The site examined here posed a mixed chemical problem. It lay on a PTS EIIB type-3 domain-containing protein from Melissococcus plutonius, a member of a family that relays phosphate during bacterial sugar uptake. Greasy side chains sat among lysines, arginines and a few acids, and exposed backbone offered further hydrogen bonds. A binder therefore had to bury nonpolar surface without stranding charge. The binder was an antibody Fv, with a heavy chain (HC) and a light chain (LC). Nothing was tested at the bench: the structures, the rankings and every effect on binding came from computation.

Target sequence: MTTIYIYPKANVGLRGVAIGLDHKGLSLQKFSTTLKNKLENYIHSSCRKDIYVDVCDGSQSPEELLEKEEALVLISPYLKKEVKEKLPQIVLLTEDEFFSVSLDRIYRLIDNL

Starting design: VH: QVQLVQSGAEVKKPGASVKVSCKASGYTFTSYYLNWVRQAPGQGLEWMGNINPNTGSTNYNEKFKNRVTMTRDTSTSTVYMELSSLRSEDTAVYYCARFNLMPSNYWGQGTLVTVSS VL: DIVMTQSPDSLAVSLGERATINCKSSQSLDPLFSAGNALTWYQQKPGQPPKLLIYWASQRASGVPDRFSGSGSGTDFTLTISSLQAEDVAVYYCQNVDVSLVTFGGGTKVEIK

Folding the sequences together gives this model.
Amino acid sequence: MTTIYIYPKANVGLRGVAIGLDHKGLSLQKFSTTLKNKLENYIHSSCRKDIYVDVCDGSQSPEELLEKEEALVLISPYLKKEVKEKLPQIVLLTEDEFFSVSLDRIYRLIDNL
Amino acid sequence: QVQLVQSGAEVKKPGASVKVSCKASGYTFTSYYLNWVRQAPGQGLEWMGNINPNTGSTNYNEKFKNRVTMTRDTSTSTVYMELSSLRSEDTAVYYCARFNLMPSNYWGQGTLVTVSS
Amino acid sequence: DIVMTQSPDSLAVSLGERATINCKSSQSLDPLFSAGNALTWYQQKPGQPPKLLIYWASQRASGVPDRFSGSGSGTDFTLTISSLQAEDVAVYYCQNVDVSLVTFGGGTKVEIK
């Protein structure tokens, strides 16, 4: 069983980070949900099982998630400074990937799980 | 506990075919590709191909594409590799293996196939 | 198509000394092209199937002693045994993991000098 975590923002308590609000008012939640749905559809259409997708709220660091289970962490391109360790299971998304414009690289990762 | 248990050793004549089985247990059989890798005596590891046990879809190494067929039986959780038009150079240990990008990595015990006249 | 080239073919090292094994891929294994594909190292002893040693180029598998380390990126990868032990006499293989085409290096036999 492998979990793919979408990591769209860091949880900074009451101040919250408004990363991913675009110039047209779209929220981080909307883009994260869109990406999750596309990955789930790909997994399903590829007849793959025991691969799950979850959107993180930022309460745990990417490193903490990887200590607890077999996982990949797909990190928002706007959060690269929040990555403290260079682990291969921590995948920095491009902007096109985060906004679900082009997912070929991510689909190839899924194929190799 | 994951196990891959292969069929026993075989002796074949040149020109014959061999079909090796690999029975999987301890996990959801249809969730993971199964690979076939062979090793001739004193030689390195050589990937032959794999199969998606859920769909039956295969990827073959071009070297073997015209002589290898991989199939599965989901009711018995078993994968088969058949190699036709055998030559003496096909004498090898044949492994089934479950590997991917994750640290979960499992190998069958190997099946010796001897091709001799 | 990716070709994996190992060097040397064989290596004799005194007990307690460092052993260094190189693996070179014909194409970059970086995340963009290989979709995060990692280089895998195996140890194989006579009469046994290969045993996973290193995954994702640098991550030790469970139960692997810390004298084993993997490094490298792009096309050049290295397996290092920092202090060779008698039980480390084996053949070592690198592997590119791609669901459509798996490629092994030619192997490196490590012996005690």
């Amino acid at each position: 069983m492998t979990t793919i975590y979408i990591y769209p923002k860091a949880n900074v308590g009451l101040r919250g980070v408004a990363i991913g609000l675009d110039h047209k008012g779209l929220s981080l939640q909307k883009f994260s949900t869109t990406l999750k749905n596309k990955l789930e559809n790909y997994i399903h259409s590829s007849c793959r099982k025991d691969i799950y997708v979850d959107v993180c709220d930022g309460s745990q660091s990417p490193e903490e998630l990887l200590e607890k289970e077999e996982a990949l962490v797909l990190i928002s391109p706007y959060l690269k400074k929040e990555v403290k360790e260079k682990l291969p299971q921590i995948v920095l998304l491009t902007e096109d990937e985060f906004f679900s414009v082009s997912l070929d690289r991510i689909y190839r990762l899924i194929d190799n799980l | 506990q994951v196990q891959l248990v292969q069929s026993g050793a075989e002796v074949k004549k040149p020109g014959a075919s061999v079909k090796v089985s690999c029975k999987a247990s301890g996990y959801t059989f249809t969730s993971y590709y199964l690979n076939w890798v062979r090793q001739a005596p004193g030689q390195g590891l050589e990937w032959m191909g794999n199969i998606n046990p859920n769909t039956g879809s295969t990827n073959y190494n071009e070297k073997f594409k015209n002589r290898v067929t991989m199939t599965r039986d989901t009711s018995t959780s078993t994968v088969y590799m058949e190699l036709s038009s055998l030559r003496s150079e096909d004498t090898a240990v044949y492994y089934c293996a479950r590997f991917n990008l994750m640290p979960s990595n499992y190998w069958g015990q190997g099946t010796l196939v001897t091709v001799s006249s | 198509d990716i070709v994996m080239t190992q060097s040397p073919d064989s290596l004799a090292v005194s007990l307690g000394e460092r052993a260094t094994i190189n693996c070179k891929s014909s194409q970059s294994l970086d995340p963009l092209f290989s979709a995060g594909n990692a280089l895998t190292w195996y140890q194989q002893k006579p009469g046994q199937p290969p045993k996973l040693l290193i995954y994702w180029a640098s991550q030790r598998a469970s139960g692997v002693p810390d004298r084993f380390s993997g490094s490298g990126s792009g096309t050049d990868f290295t397996l290092t045994i920092s202090s060779l032990q008698a039980e480390d006499v084996a053949v070592y293989y690198c592997q590119n993991v791609d669901v459509s085409l798996v490629t092994f290096g030619g192997g490196t036999k490590v012996e005690i000098k």

Residues were numbered sequentially along each chain, not by an antibody scheme. In the starting model, HC Ser31 and Asn54 met the target's polar stretch from Cys47 to Asp50, while HC Asn100, Leu101 and Met102 lay along its C-terminal end near Asn112 and Leu113. LC Trp56 covered Leu72 and Pro88, and LC Asp98 formed a salt bridge with Arg108. Each trial below was compared with the best design so far, the parent.

The first trial combined LC A35Y with LC D98W. It ranked worse, and the parent was kept. Ala35 had made no steady contact with the target; Tyr35 reached Lys86, Leu87 and Ile90. At position 98, however, the salt bridge with Arg108 gave way to packing against Asn112. Losing that charge pairing may have outweighed the new contacts, though the two edits were not separated.

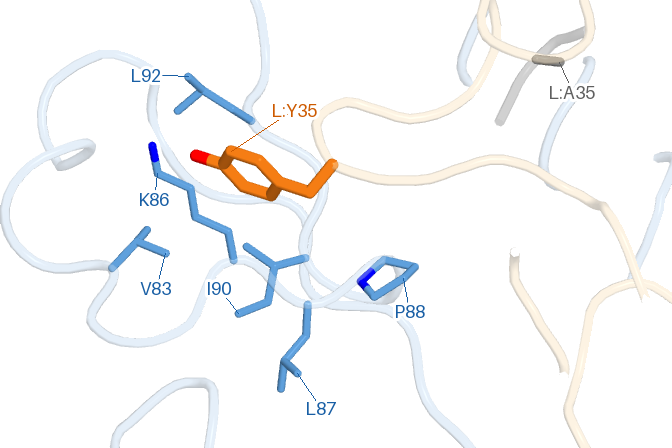
LC A35Y, with the old side chain in gray, the new one in orange and target residues including Lys86, Leu87 and Ile90 in blue. Throughout, dashed lines are the polar contacts of just the one model drawn; only those that persist from model to model count as bonds in the text.

The next trial made the edits HC S31W and LC P31E. The result ranked far worse, so the parent stood. HC Ser31 had rested against Lys49 and hydrogen-bonded to Asp50, whereas LC Pro31 had only grazed Arg105. The model gave no dependable placement for the variant, so its new contacts could not be read. Tryptophan's bulk may have been too much for a spot that held a small serine.

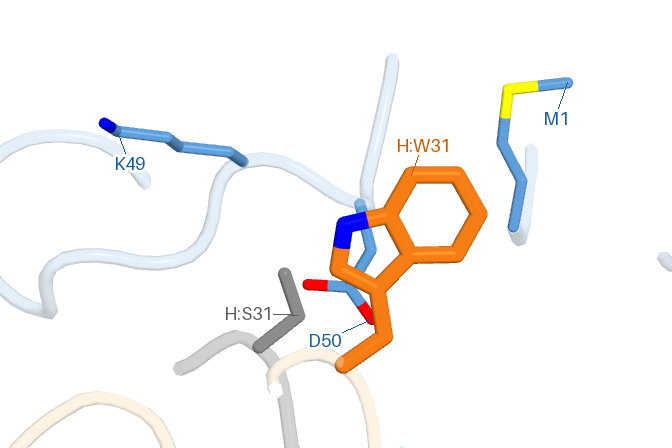
HC S31W beside the target's Met1, Lys49 and Asp50.

HC N100R and HC M102Y were then tried together. The pair ranked about level with the parent, which was retained. Arg100 added a salt bridge with Glu70 and a hydrogen bond to the backbone of Leu113, and Tyr102 hydrogen-bonded to the backbone of Ala71. But the whole pose shifted, and hydrogen bonds from HC Ser31 to Asp50, HC Tyr32 to Met1 and HC Asn54 to Cys47 disappeared. Gains and losses probably offset one another.

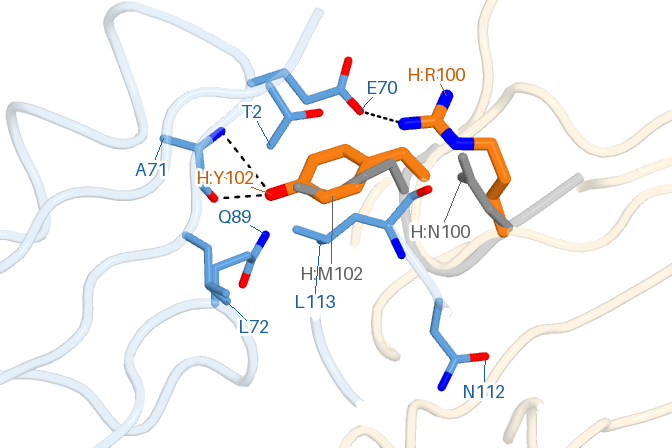
HC N100R and M102Y near the target's Glu70, Ala71 and Leu113.

Another trial joined HC Y33K to LC G36I. It ranked far worse and was not carried forward. Tyr33 had touched Asp111 only lightly, and Gly36 had no steady contact with the target, so the old interface offered little explanation. The variant's pose was too uncertain to supply one. Isoleucine may have restricted a loop in which glycine had allowed more freedom.

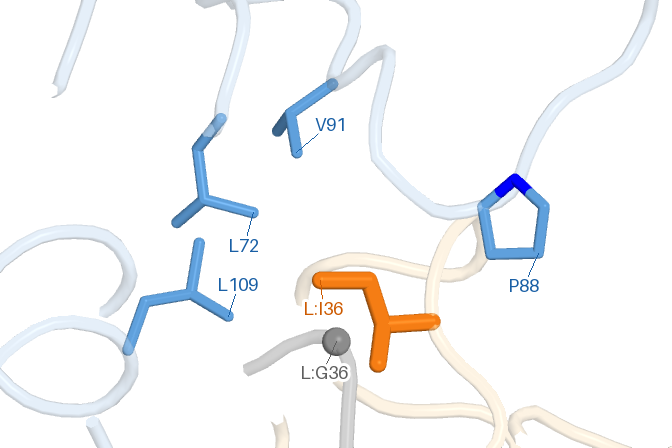
LC G36I with the target's Leu72, Pro88, Val91 and Leu109.

HC T28S and HC Y32L came next. Together they ranked far worse, leaving the parent in place. Thr28 had brushed Asp50, while Tyr32 had hydrogen-bonded to the backbone of Met1. Leucine's side chain cannot form such a bond, but with no trustworthy pose for the variant, it stayed open whether that loss mattered.

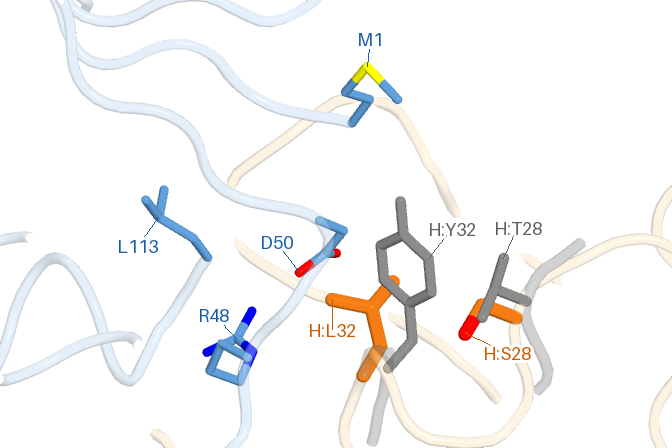
HC T28S and Y32L near the target's Met1, Arg48, Asp50 and Leu113.

Position 31 of both chains was edited again, with HC S31E and LC P31I. This design ranked far worse, and the parent remained. HC Ser31 still held Lys49 and Asp50 in the parent, and LC Pro31 was again peripheral, near Arg105. No reliable pose emerged for the variant. A glutamate close to Asp50 would probably have met repulsion between like charges.

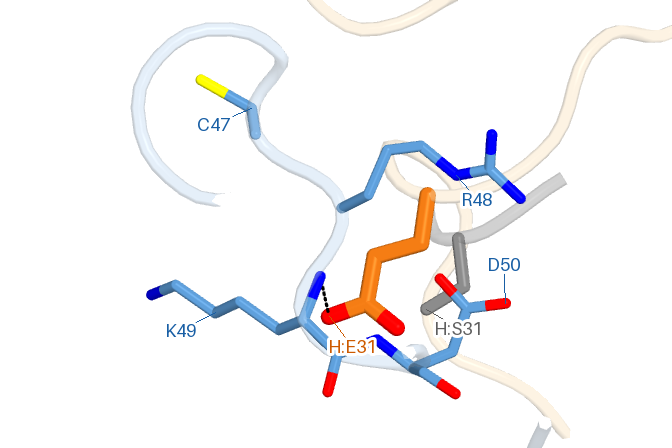
HC S31E beside the target's Cys47, Arg48, Lys49 and Asp50.

The following trial paired LC A35W with LC Q59M. It ranked better, and both edits passed into the new parent. Trp35 lay against Val83, Lys86, Ile90 and Leu92, where alanine had reached nothing steadily. Gln59 had rested on Pro88, and Met59 lost that contact. LC Phe33 now covered Pro88, and LC Ser34 hydrogen-bonded to the backbone of Leu92. The broad aromatic surface of tryptophan probably helped, although Q59M was never tested apart from it.

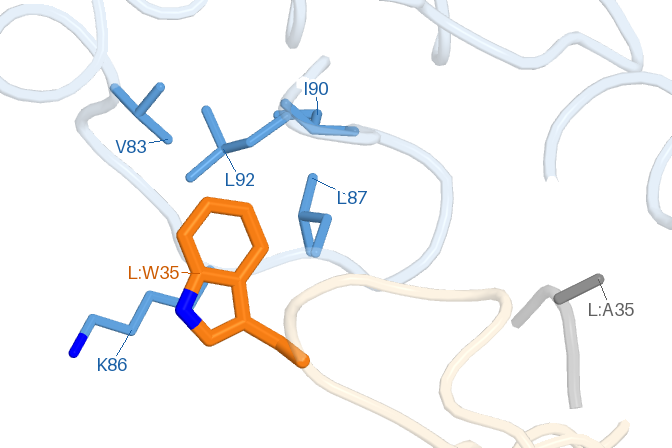
LC A35W with the target's Val83, Lys86, Ile90 and Leu92.

Two further light-chain edits, F33E and D98S, were made on this parent. They ranked far worse, and neither was kept. Phe33 had packed against Pro88 and Leu109, while Asp98 now made only marginal contact with Asn112. The variant could not be placed with confidence. Putting a charged glutamate where a phenylalanine had met nonpolar side chains was the likelier fault.

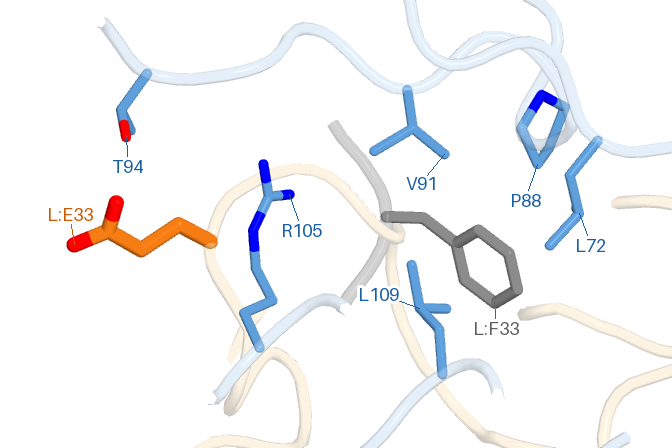
LC F33E near the target's Pro88, Val91, Arg105 and Leu109.

HC S31I and HC N54Q were tried in combination. The outcome ranked far worse, so the parent held. Ser31 had contacted Lys49 and hydrogen-bonded to Asp50; Asn54 had hydrogen-bonded to the backbone of Cys47 and lain against Lys49. The variant's pose was not dependable. Isoleucine's side chain cannot hydrogen-bond to Asp50, which may account for part of the fall.

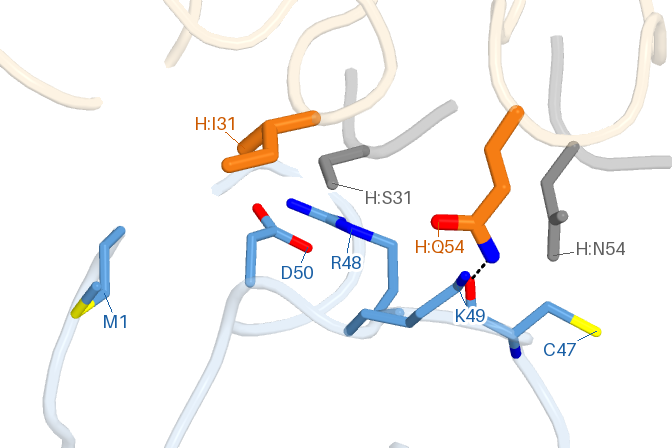
HC S31I and N54Q around the target's Cys47, Lys49 and Asp50.

One trial spanned both chains with HC L101F and LC W35S. It ranked far worse, and the parent was unchanged. Leu101 had packed on Leu109 and Asn112 and shared a backbone hydrogen bond with Asn112, while Trp35 had covered Val83, Lys86, Ile90 and Leu92. The variant again lacked a credible pose. Serine is too small and polar to replace the tryptophan's nonpolar cover, but L101F may also have contributed.

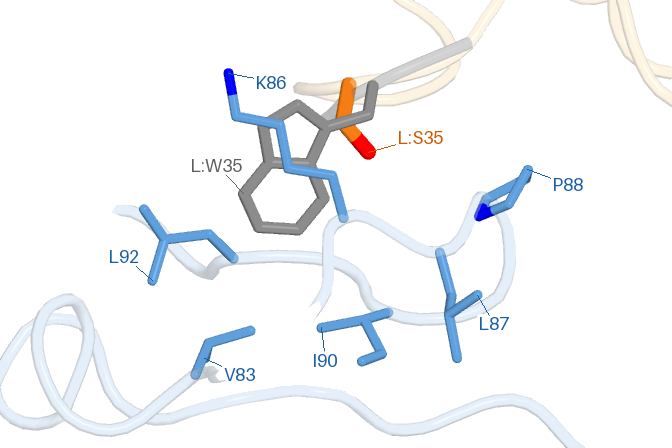
LC W35S with the target's Val83, Lys86, Ile90 and Leu92.

HC S31A was next combined with HC P103L. The pair ranked worse, and the parent stayed. Ala31 still touched Lys49 but lost the hydrogen bond to Asp50. Pro103 had made no steady contact, and Leu103 only skimmed Glu70; nearby, HC Ser104 lost its hydrogen bond to Glu70. The drop was plausibly due to lost polar contacts.

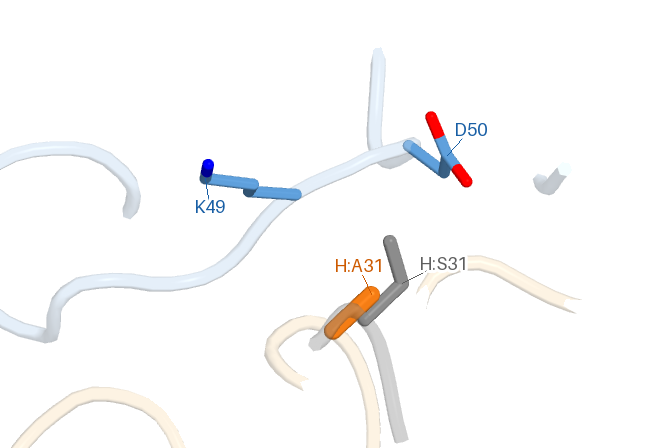
HC S31A beside the target's Lys49 and Asp50.

HC Y32H and LC P31G followed. This design ranked better, and both edits were carried into a new parent. The contacts did not explain why: His32 lost tyrosine's hydrogen bond to the backbone of Met1 and merely brushed that residue, while LC position 31 stayed at the margin of Arg105 as before. Neither edit could be credited alone.

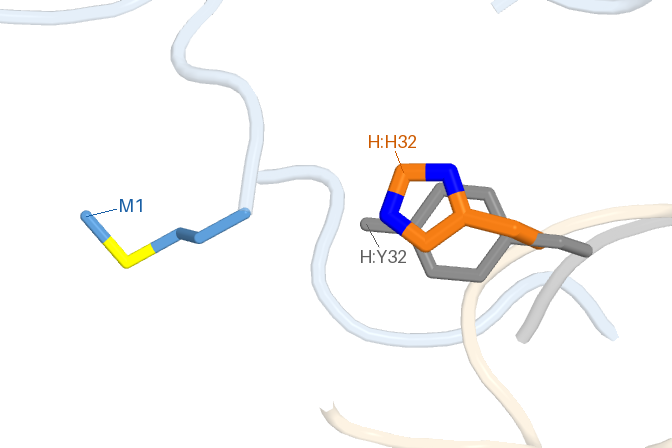
HC Y32H beside the target's Met1.

The edits HC H32Y and LC W35A then restored two earlier residues. The result ranked far worse, so His32 and Trp35 were retained. Tyr32 regained its hydrogen bond to Met1, but Ala35 kept only Lys86 of the Val83, Lys86 and Ile90 surface that tryptophan had covered. That lost nonpolar contact was the more readable cause, though H32Y could not be excluded.

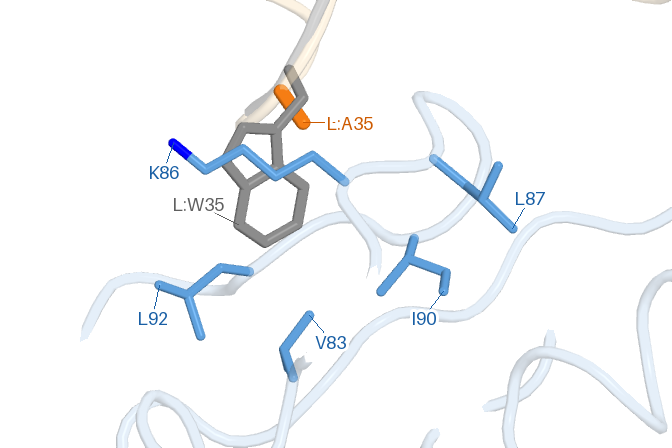
LC W35A with the target's Val83, Lys86 and Ile90.

HC N100R returned, this time with LC F33V. The combination ranked worse and was set aside. Arg100 again formed a salt bridge with Glu70 and added a hydrogen bond to Thr2, while HC Ser31 lost its bond to Asp50. Val33 met Val91 and Leu109 but no longer Pro88. Valine's smaller, nonaromatic side chain may have filled the site less well.

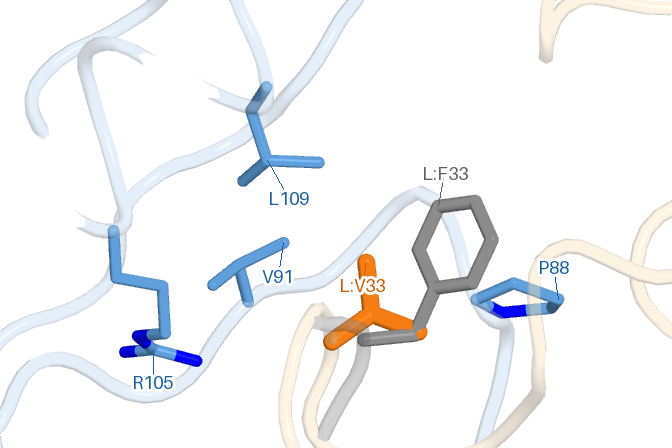
LC F33V near the target's Pro88, Val91 and Leu109.

HC N54H was tested together with HC N100R. The pair ranked far worse, and the parent was kept. His54 retained contact with Cys47 but lost the hydrogen bond to its backbone and the packing on Lys49. Arg100 hydrogen-bonded to the backbone of Asn112 and Leu113, yet now sat close to Arg48, where repulsion between positive charges probably hurt.

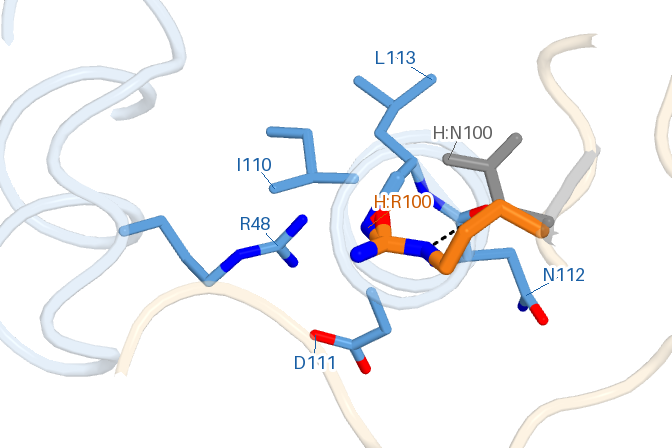
HC N100R near the target's Arg48, Asn112 and Leu113.

HC T30K and LC S34F formed another pair. They ranked far worse, and neither advanced. Position 30 only grazed Lys49 before and after. Ser34 had hydrogen-bonded to the backbone of Leu92; Phe34 packed against Lys80 and Leu92 instead. Losing that polar contact may have mattered, but lysine beside Lys49 was also a possible burden.

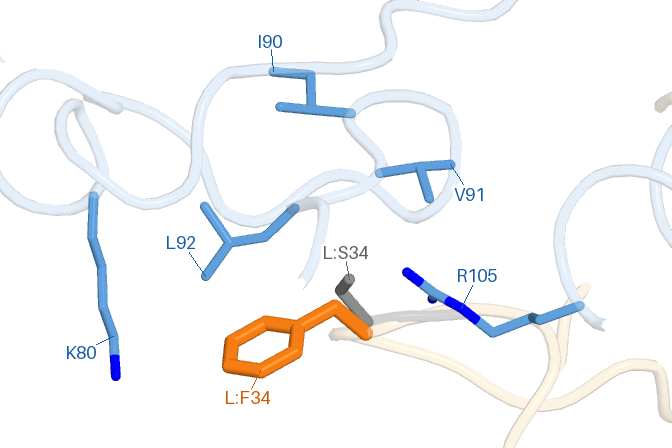
LC S34F with the target's Lys80, Leu92 and Arg105.

HC T30L and HC N54H were also combined. The design ranked worse, and the parent remained. Leu30, like threonine, scarcely met Lys49. His54 packed on Cys47 and Lys49 but did not recover asparagine's hydrogen bond to the backbone of Cys47, the clearest loss in the model.

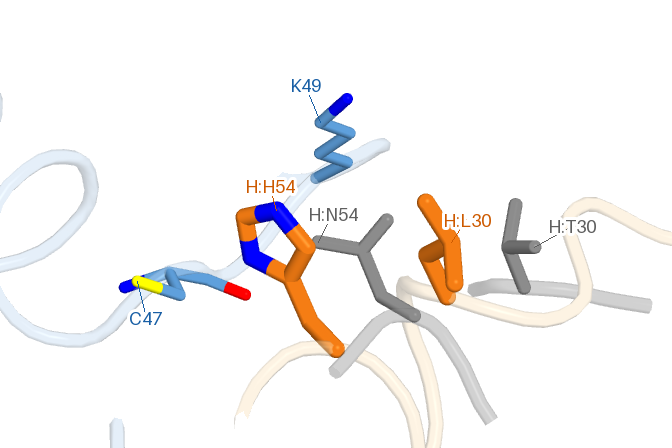
HC T30L and N54H beside the target's Cys47 and Lys49.

The best design was therefore the parent carrying HC Y32H with LC P31G, A35W and Q59M. It ranked far better than the starting design, and its predicted interface was modelled with moderate confidence.

Final design: VH: QVQLVQSGAEVKKPGASVKVSCKASGYTFTSHYLNWVRQAPGQGLEWMGNINPNTGSTNYNEKFKNRVTMTRDTSTSTVYMELSSLRSEDTAVYYCARFNLMPSNYWGQGTLVTVSS VL: DIVMTQSPDSLAVSLGERATINCKSSQSLDGLFSWGNALTWYQQKPGQPPKLLIYWASMRASGVPDRFSGSGSGTDFTLTISSLQAEDVAVYYCQNVDVSLVTFGGGTKVEIK

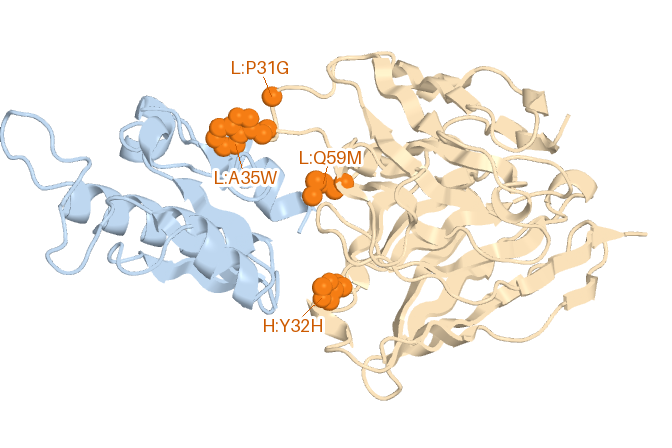
The whole final complex, with the target in pale blue, the binder in pale orange and the side chains changed from the start shown as orange spheres.

Taken together, the predictions favored a large nonpolar anchor on the light chain and small polar side chains on the heavy chain. At LC position 35, tryptophan suited the surface of Val83, Lys86 and Ile90; tyrosine, serine and alanine appeared only in lower-ranked pairs. Beside it, phenylalanine at LC 33 was favored against Pro88 and Leu109 over glutamate or valine, and serine at LC 34 over phenylalanine. On the heavy chain, serine at 31 suited Lys49 and Asp50, and all four replacements ranked lower, always with a partner edit. Asparagine at 54 suited the backbone of Cys47 better than glutamine or histidine seemed to. Leucine at HC 101 held Asn112, though its one replacement was tested alongside the loss of Trp35.

Other positions taught less. Arginine at HC 100 reached Glu70 in two of its three trials but never raised the ranking. Histidine at HC 32 was part of an improvement that the contacts left unexplained, and aspartate at LC 98 was replaced only in pairs that fell. What the predictions advised against was bulk or negative charge at HC 31, charge at LC 33, and the loss of broad nonpolar cover at LC 35.